# Tuning a helical minibinder against a CheX-like protein

The starting design was a 90-residue helical minibinder set against a loop-rich face of a chemotaxis phosphatase CheX-like domain-containing protein from a candidate division Zixibacteria bacterium. All structures and binding effects here were predicted by a model, not found by experiment.

Target sequence: MDNKRIMEAINETVSNVLEQTAFMFPESIDMASGVAFEDFEYILVKLNFSGDKAGEVKMIMPVDFCAELSANLLGEDIGDVDPEENNFDSAKELLNIVSGQLLVNLFGDEVLFNLTDLEMKKLEEEAFFSIIEGCEYHCCMVDEYPVITIFDLQEITDECQSISS

Starting binder: SEERERVYEKAVEILRRLSKGEIDEVIDEFRELFRRQGFPDVAAAAEERFRAYRREGSPEALEDLRRFLKDAMRAFLMGNPDRLERLVRR

Predicted structure:
Amino acid sequence: MDNKRIMEAINETVSNVLEQTAFMFPESIDMASGVAFEDFEYILVKLNFSGDKAGEVKMIMPVDFCAELSANLLGEDIGDVDPEENNFDSAKELLNIVSGQLLVNLFGDEVLFNLTDLEMKKLEEEAFFSIIEGCEYHCCMVDEYPVITIFDLQEITDECQSISS
Amino acid sequence: SEERERVYEKAVEILRRLSKGEIDEVIDEFRELFRRQGFPDVAAAAEERFRAYRREGSPEALEDLRRFLKDAMRAFLMGNPDRLERLVRR
């Protein structure tokens, strides 16, 4: 799978989901050059997918972005919702919707996938930079918030291994 | 209805252009939309912030204007007039 194709699919999918569900319109990282990643506290949400293909989808986003996302999805004012130590179900929901639509974008709507092992955790600063420096990622800016998506597709090697080795 | 769908589509387009930073290009359409939809206080608040931005030219005035316009449009699209009222008070 061509990485350029993957990054384009991520950009299209994340933009469409945020626009349709939360009226948020991401800008590409090129338009938001000079992102100050260190200004935020981050969470990571991730899940596994399996079926004809297998892999992992991760999203990393600021805690304050999750609060705004929750307000938009629930139709409540941020001031009426306590974001501290609260449930980040909106971030998990976003990942689930993004993952489902991304897989359709990449592989078509006739291929079925199971999405499993959905989990969320806060990232320490060192863990955040370790992740983004260690892999290819997509980043867009939603207002002043960087929103990062990482797609990891497992290669299928069983047929090649049985024949060549 | 068809008219509501046209208003919805107009509001989404204005918000998309605001997200691209096209404030000068859409401010009159923003104000006209809110006046026609029964929210003249939102239109007036937008005008006040636009004038402050043009007078001061500071990054703080620009950010206040951008945040207000986007938040107001999202509140309108969500059908949340109580949030619109709270935004005007700020």

Binder helices 1 and 4 gathered hydrophobic side chains around the target's Phe23 and Phe25. Basic residues on helix 4 paired with target Glu68, Asp143 and Glu144, while helix 5 reached target Asp77. Every mutation below was made in the binder, and each variant was built on and compared with the current lead, initially the starting design.

## 1. Leu77→Ala, Arg86→Asp

With Leu77→Ala and Arg86→Asp, computed binding went down. Leu77 had rested on target Phe23, and Arg86 had formed a salt bridge with target Asp77. The variant could not be placed reliably, so lost packing and charge repulsion were both only plausible causes.

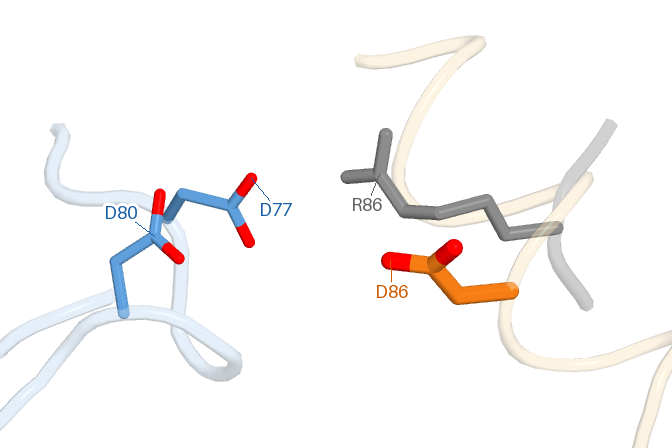
Arg86→Asp near target Asp77 and Asp80, with the old side chain gray, the new one orange and target residues blue. In every panel, a dashed line is a polar contact in that particular model; the text follows the consensus of the predictions, so the two can differ.

## 2. Leu15→Gln

Leu15→Gln made the design less likely to bind, by the model. This helix 1 leucine had touched target Phe23 and Phe25. No dependable pose emerged, but a polar amide probably suited those rings poorly.

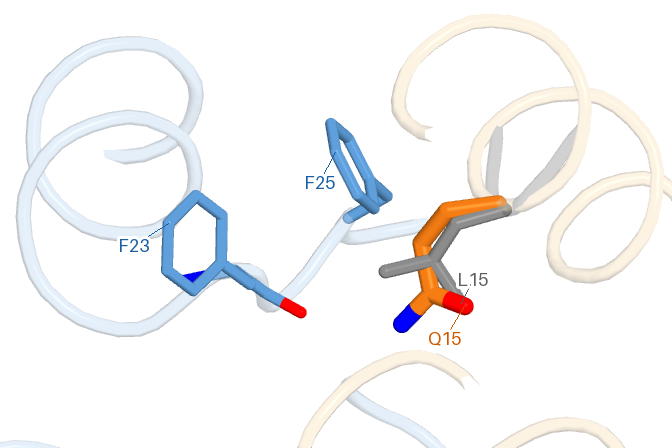
Leu15→Gln, overlaid on the earlier design's pose, with target Phe23 and Phe25.

## 3. Leu15→Asp, Ser19→Ile

Pairing Leu15→Asp with Ser19→Ile lowered computed binding. Ser19 had only grazed target Phe25 and Glu27. Burying a carboxylate against aromatic rings is costly, which made Asp15 the likelier cause, though the pose was uncertain and neither mutation was tested alone.

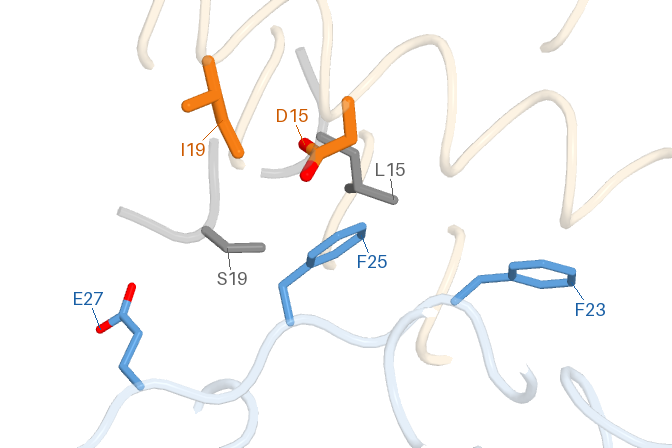
Leu15→Asp and Ser19→Ile beside target Phe23, Phe25 and Glu27.

## 4. Lys70→Arg

After Lys70→Arg, computed binding went up, and this variant became the current lead. The helix 4 lysine had paired only with target Asp143. Arginine packed against that residue and bridged to both it and target Glu144, presumably because its broad guanidinium group could span neighbouring carboxylates. Binder Asn80 lost its hydrogen bond to the target's Gly75 backbone.

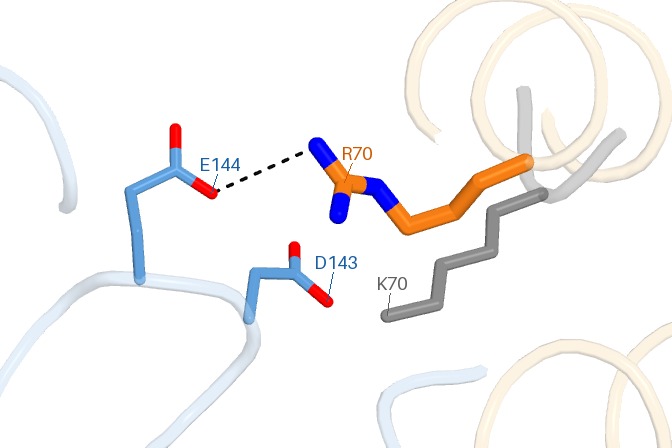
Lys70→Arg with target Asp143 and Glu144.

## 5. Leu77→Met, Arg86→Asn

The model rated the variant carrying Leu77→Met and Arg86→Asn less likely to bind. Methionine kept leucine's contact with target Phe23, and position 86 had no stable partner before or after. Binder Ser19 slipped off target Phe25, but the contacts offered no clear explanation.

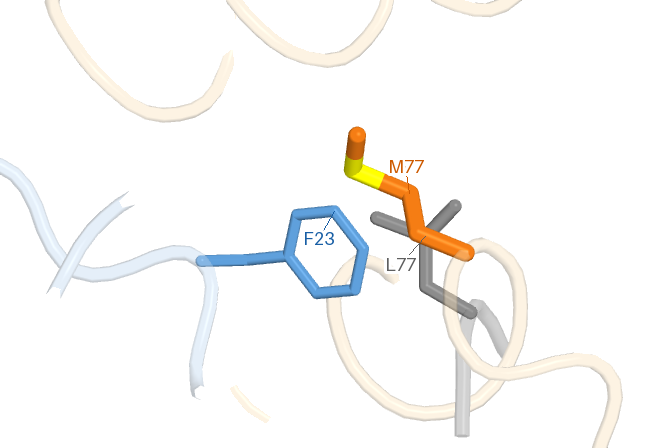
Leu77→Met beside target Phe23.

## 6. Leu15→Ala, Asp71→Thr

Leu15→Ala with Asp71→Thr raised computed binding, and both were carried forward. Alanine still touched target Phe25 but no longer Phe23. Threonine made no lasting contact, yet removed a negative charge near target Glu68.

Binder Arg74, Met78 and Arg83 gained packing against target Asn72, Leu73 and Gly75, respectively, while binder Arg67 lost its bridge to target Glu144. Relief of repulsion may have let helix 4 settle, although the two mutations were not separated.

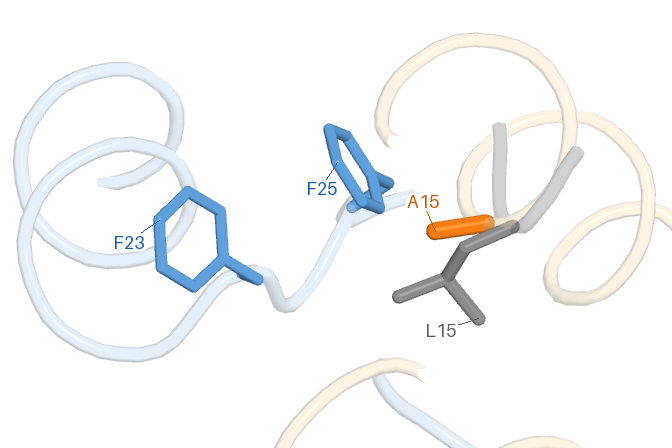
Leu15→Ala with target Phe23 and Phe25.

## 7. Ala15→Met, Arg66→His, Arg74→Phe

Combining Ala15→Met, Arg66→His and Arg74→Phe sent computed binding sharply down. Arg74 had hydrogen-bonded to the target's Phe23 backbone, bridged to its Asp143 and lain against its Phe23, Met24 and Asn72. Phenylalanine can make neither polar interaction. Arg66's bridge to target Glu144 and Ala15's fit against target Phe25 were also at stake, and without a reliable pose the cause stayed open.

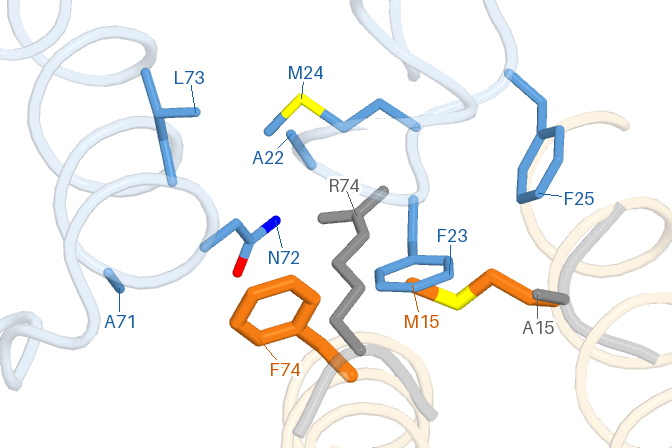
Arg74→Phe and Ala15→Met among target residues including Phe23, Met24, Phe25 and Asn72.

## 8. Arg70→Lys

The reversion Arg70→Lys left the design much less likely to bind, by the model. Lysine kept the salt bridge to target Asp143 but lost the packing there and the bridge to target Glu144. Other contacts went too, including binder Arg67's bridge to target Glu68. Positive charge alone was apparently insufficient.

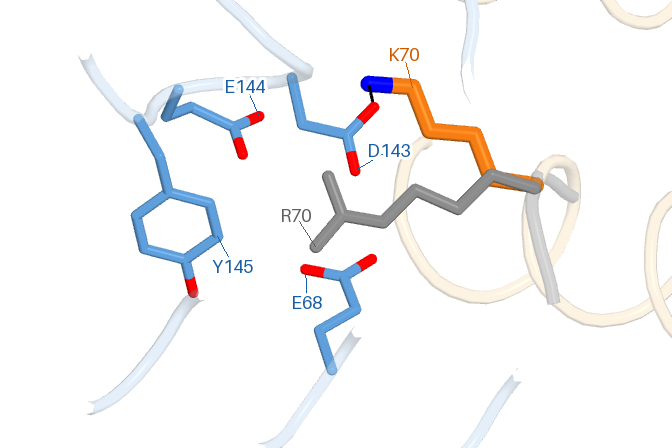
Arg70→Lys near target Glu68, Asp143, Glu144 and Tyr145.

## 9. Lys20→His, Asp82→Gly

Lys20→His plus Asp82→Gly left computed binding about level, and neither was kept. Histidine turned a glancing contact with target Glu27 into packing and a hydrogen bond, while position 82 stayed unengaged. That gain may have been offset as binder Arg16 lost its bridge to target Glu19 and binder Arg74 its packing against target Phe23.

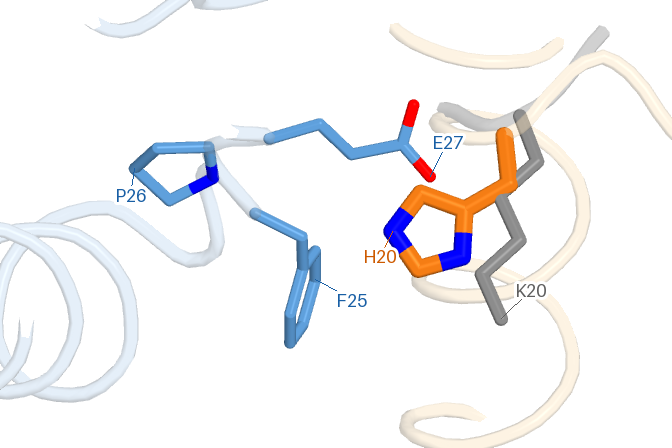
Lys20→His beside target Phe25, Pro26 and Glu27.

## 10. Arg70→His, Arg74→Met, Leu77→Thr

With Arg70→His, Arg74→Met and Leu77→Thr, computed binding fell steeply. Both arginines had paired with target Asp143, and the leucine had covered target Phe23. The model found no convincing pose, probably because helix 4 gave up charge and hydrophobic surface together.

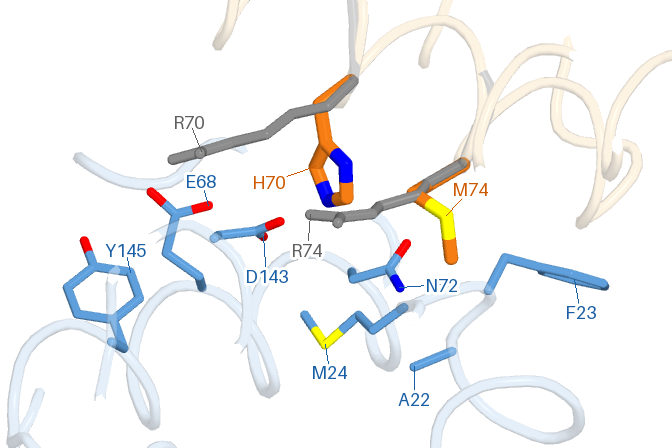
Arg74→Met and Arg70→His, overlaid on the earlier design's pose, near target Phe23, Glu68, Asn72 and Asp143.

## 11. Arg66→His, Arg86→Gln

Arg66→His and Arg86→Gln together made binding far less likely in the model. His66 leaned on target Asp143 in place of arginine's bridge to target Glu144. In the current lead, Arg86 held the target's Asp77 and Gly75 backbone, whereas glutamine merely brushed Asp77. The lost charge pairs seemed to outweigh a new one between binder Arg74 and target Glu68.

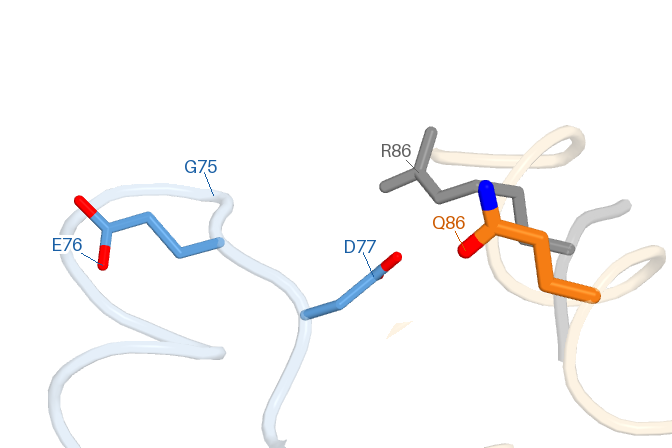
Arg86→Gln with target Gly75, Glu76 and Asp77.

## 12. Tyr8→Phe, Thr71→Asp, Arg90→Gln

The set Tyr8→Phe, Thr71→Asp and Arg90→Gln produced a large drop in computed binding. Phe8 still met target Phe23, and positions 71 and 90 had no steady partners. However, binder Arg67 lost its bridge to target Glu68, and binder Arg74 and Met78 came off target Asn72 and Leu73. Returning an aspartate to this acidic neighbourhood was a reasonable but unproven explanation.

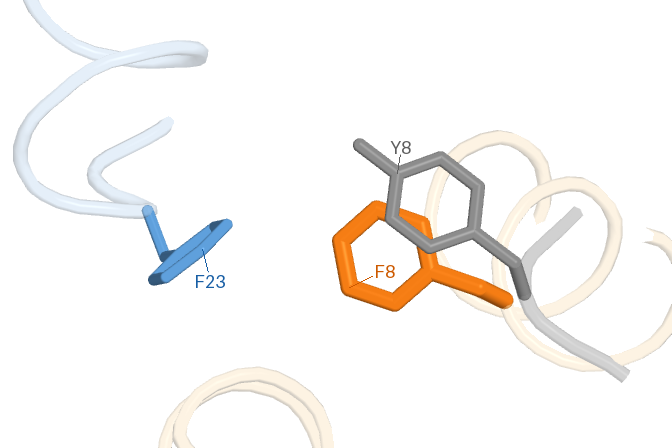
Tyr8→Phe beside target Phe23.

## 13. Arg83→Tyr

Arg83→Tyr brought computed binding down. On helix 5, tyrosine preserved arginine's contacts with target Gly75 and the Glu76 backbone, and added packing against target Glu76 and Asp77. The contacts did not explain the decline, though losing a positive charge beside an acidic loop might have.

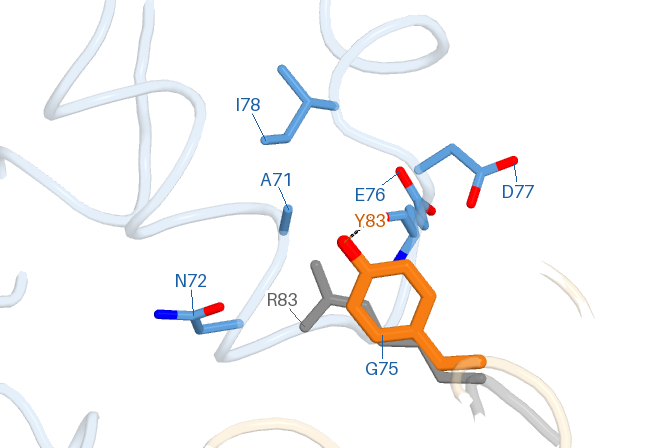
Arg83→Tyr near target residues including Gly75, Glu76 and Asp77.

## 14. Arg70→His

On its own, Arg70→His cut computed binding heavily. Histidine stayed against target Asp143 but formed neither of arginine's salt bridges. Shorter and mostly neutral, it probably lacked both the reach and the charge for this site.

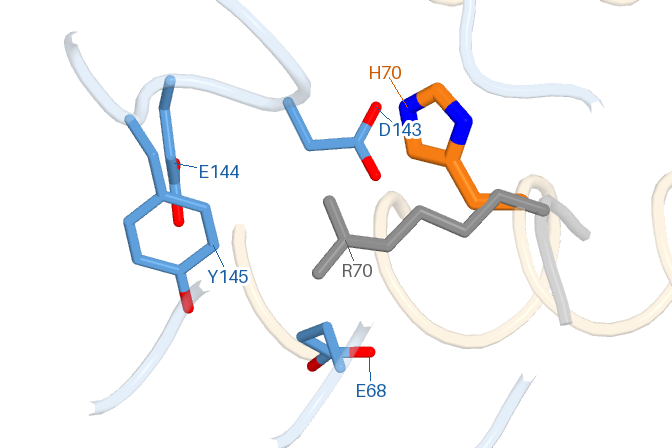
Arg70→His with target Glu68, Asp143, Glu144 and Tyr145.

## 15. Ala15→Phe, Arg66→Leu

The variant with Ala15→Phe and Arg66→Leu was much less likely to bind, by the model. Its placement was uncertain. A bulky ring may have crowded target Phe25 where alanine had fitted, and leucine could not replace Arg66's bridge to target Glu144.

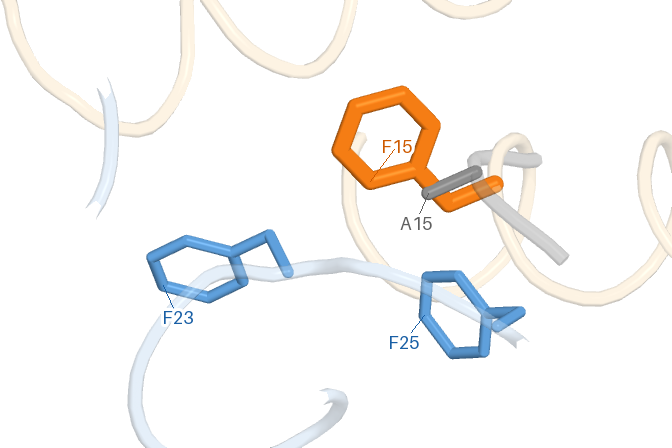
Ala15→Phe beside target Phe23 and Phe25.

## 16. Lys10→Arg, Arg67→Tyr, Arg90→Gln

Lys10→Arg, Arg67→Tyr and Arg90→Gln made the design more likely to bind, by the model, and all three entered the current lead. Tyr67 traded a salt bridge with target Glu68 for packing against that residue and target Ile78. Position 10 made no stable contact, and Gln90 only skimmed target Asp77, so tyrosine was the likeliest contributor, though it was not isolated.

Among other shifts, binder Arg74 picked up a bridge to target Glu68, while binder Arg70 lost its bridge to target Glu144.

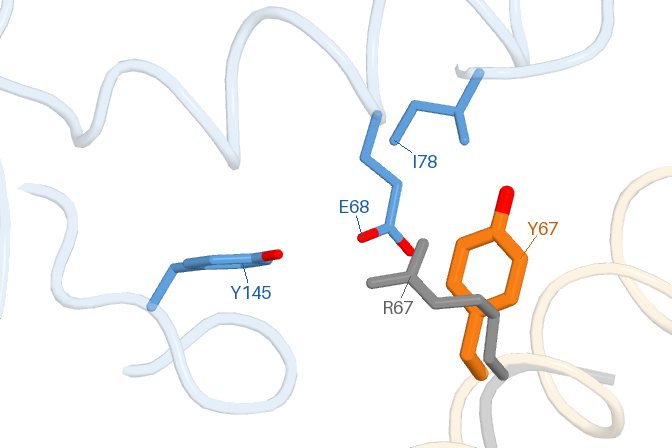
Arg67→Tyr with target Glu68, Ile78 and Tyr145.

## 17. Leu77→Met, Arg86→Gly

Following Leu77→Met and Arg86→Gly, computed binding declined. Methionine again stayed on target Phe23, but glycine gave up arginine's links to target Gly75 and Asp77. Glycine can also loosen a helix. Helix 1 contacts around target Phe23 rearranged as well, so either mutation could have contributed.

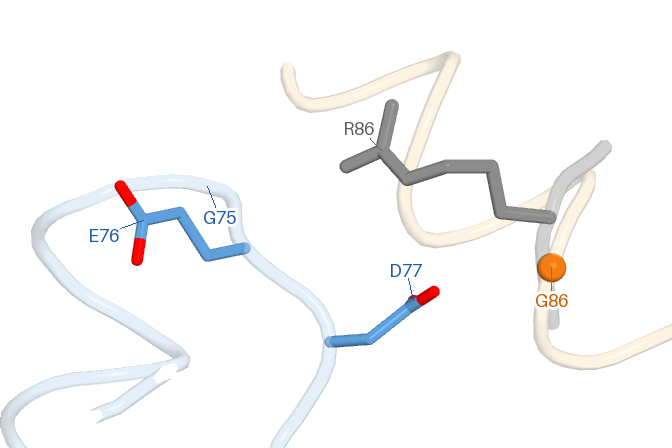
Arg86→Gly near target Gly75, Glu76 and Asp77.

## 18. Tyr67→Arg, Met78→Arg

Tyr67→Arg with Met78→Arg drove computed binding far down. Arg67 found no steady partner where tyrosine had met target Glu68 and Ile78. Met78 had nestled against target Ala22, Phe23 and Asn72, whereas arginine made only faint contacts nearby. Extra positive charge apparently could not make up for the lost packing.

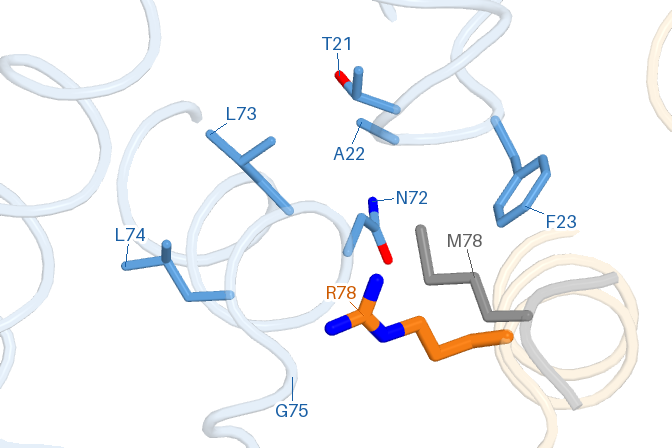
Met78→Arg among target residues including Ala22, Phe23, Asn72 and Leu73.

## The resulting design

Variant 16 was the best overall, with computed binding far above the start. It carried Lys10→Arg, Leu15→Ala, Arg67→Tyr, Lys70→Arg, Asp71→Thr and Arg90→Gln, and its interface was predicted with confidence.

Final binder: SEERERVYERAVEIARRLSKGEIDEVIDEFRELFRRQGFPDVAAAAEERFRAYRREGSPEALEDLRYFLRTAMRAFLMGNPDRLERLVRQ

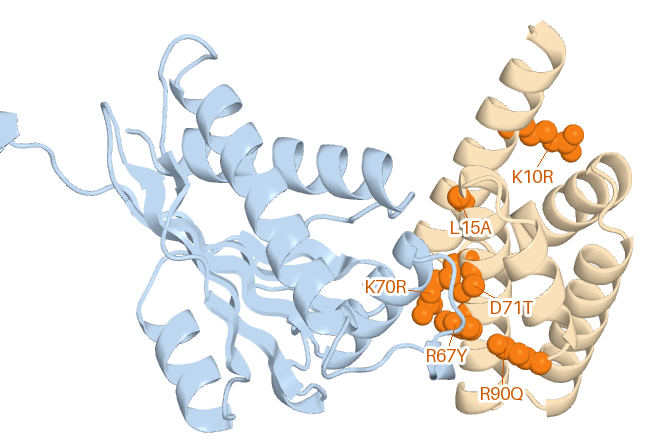
The final complex, with the target pale blue, the binder pale orange and side chains that differ from the start as orange spheres.

## What this target wants from a binder

The predictions favored hydrophobic cover for target Phe23 and Phe25, supplied by binder Tyr8, Val12, Ala15, Leu77 and Met78. A small nonpolar residue sufficed at binder position 15, and tyrosine at 67 extended the packing to target Ile78.

Around that patch, they favored arginines facing the target's acids: binder Arg66, Arg70 and Arg74 at the Glu68, Asp143 and Glu144 cluster, Arg16 at Glu19, and Arg83 and Arg86 along the target's Gly75–Asp77 loop. The cleanest evidence was at binder position 70, where arginine beat both lysine and histidine in single mutations.

By the model, the things to avoid were polar residues at binder position 15 and replacing the arginine at 70 or 83. Combined mutations also argued, less directly, against phenylalanine at 15, an acid at 71, a charge at 78, and replacing Leu77 or the arginines at 66, 74 and 86.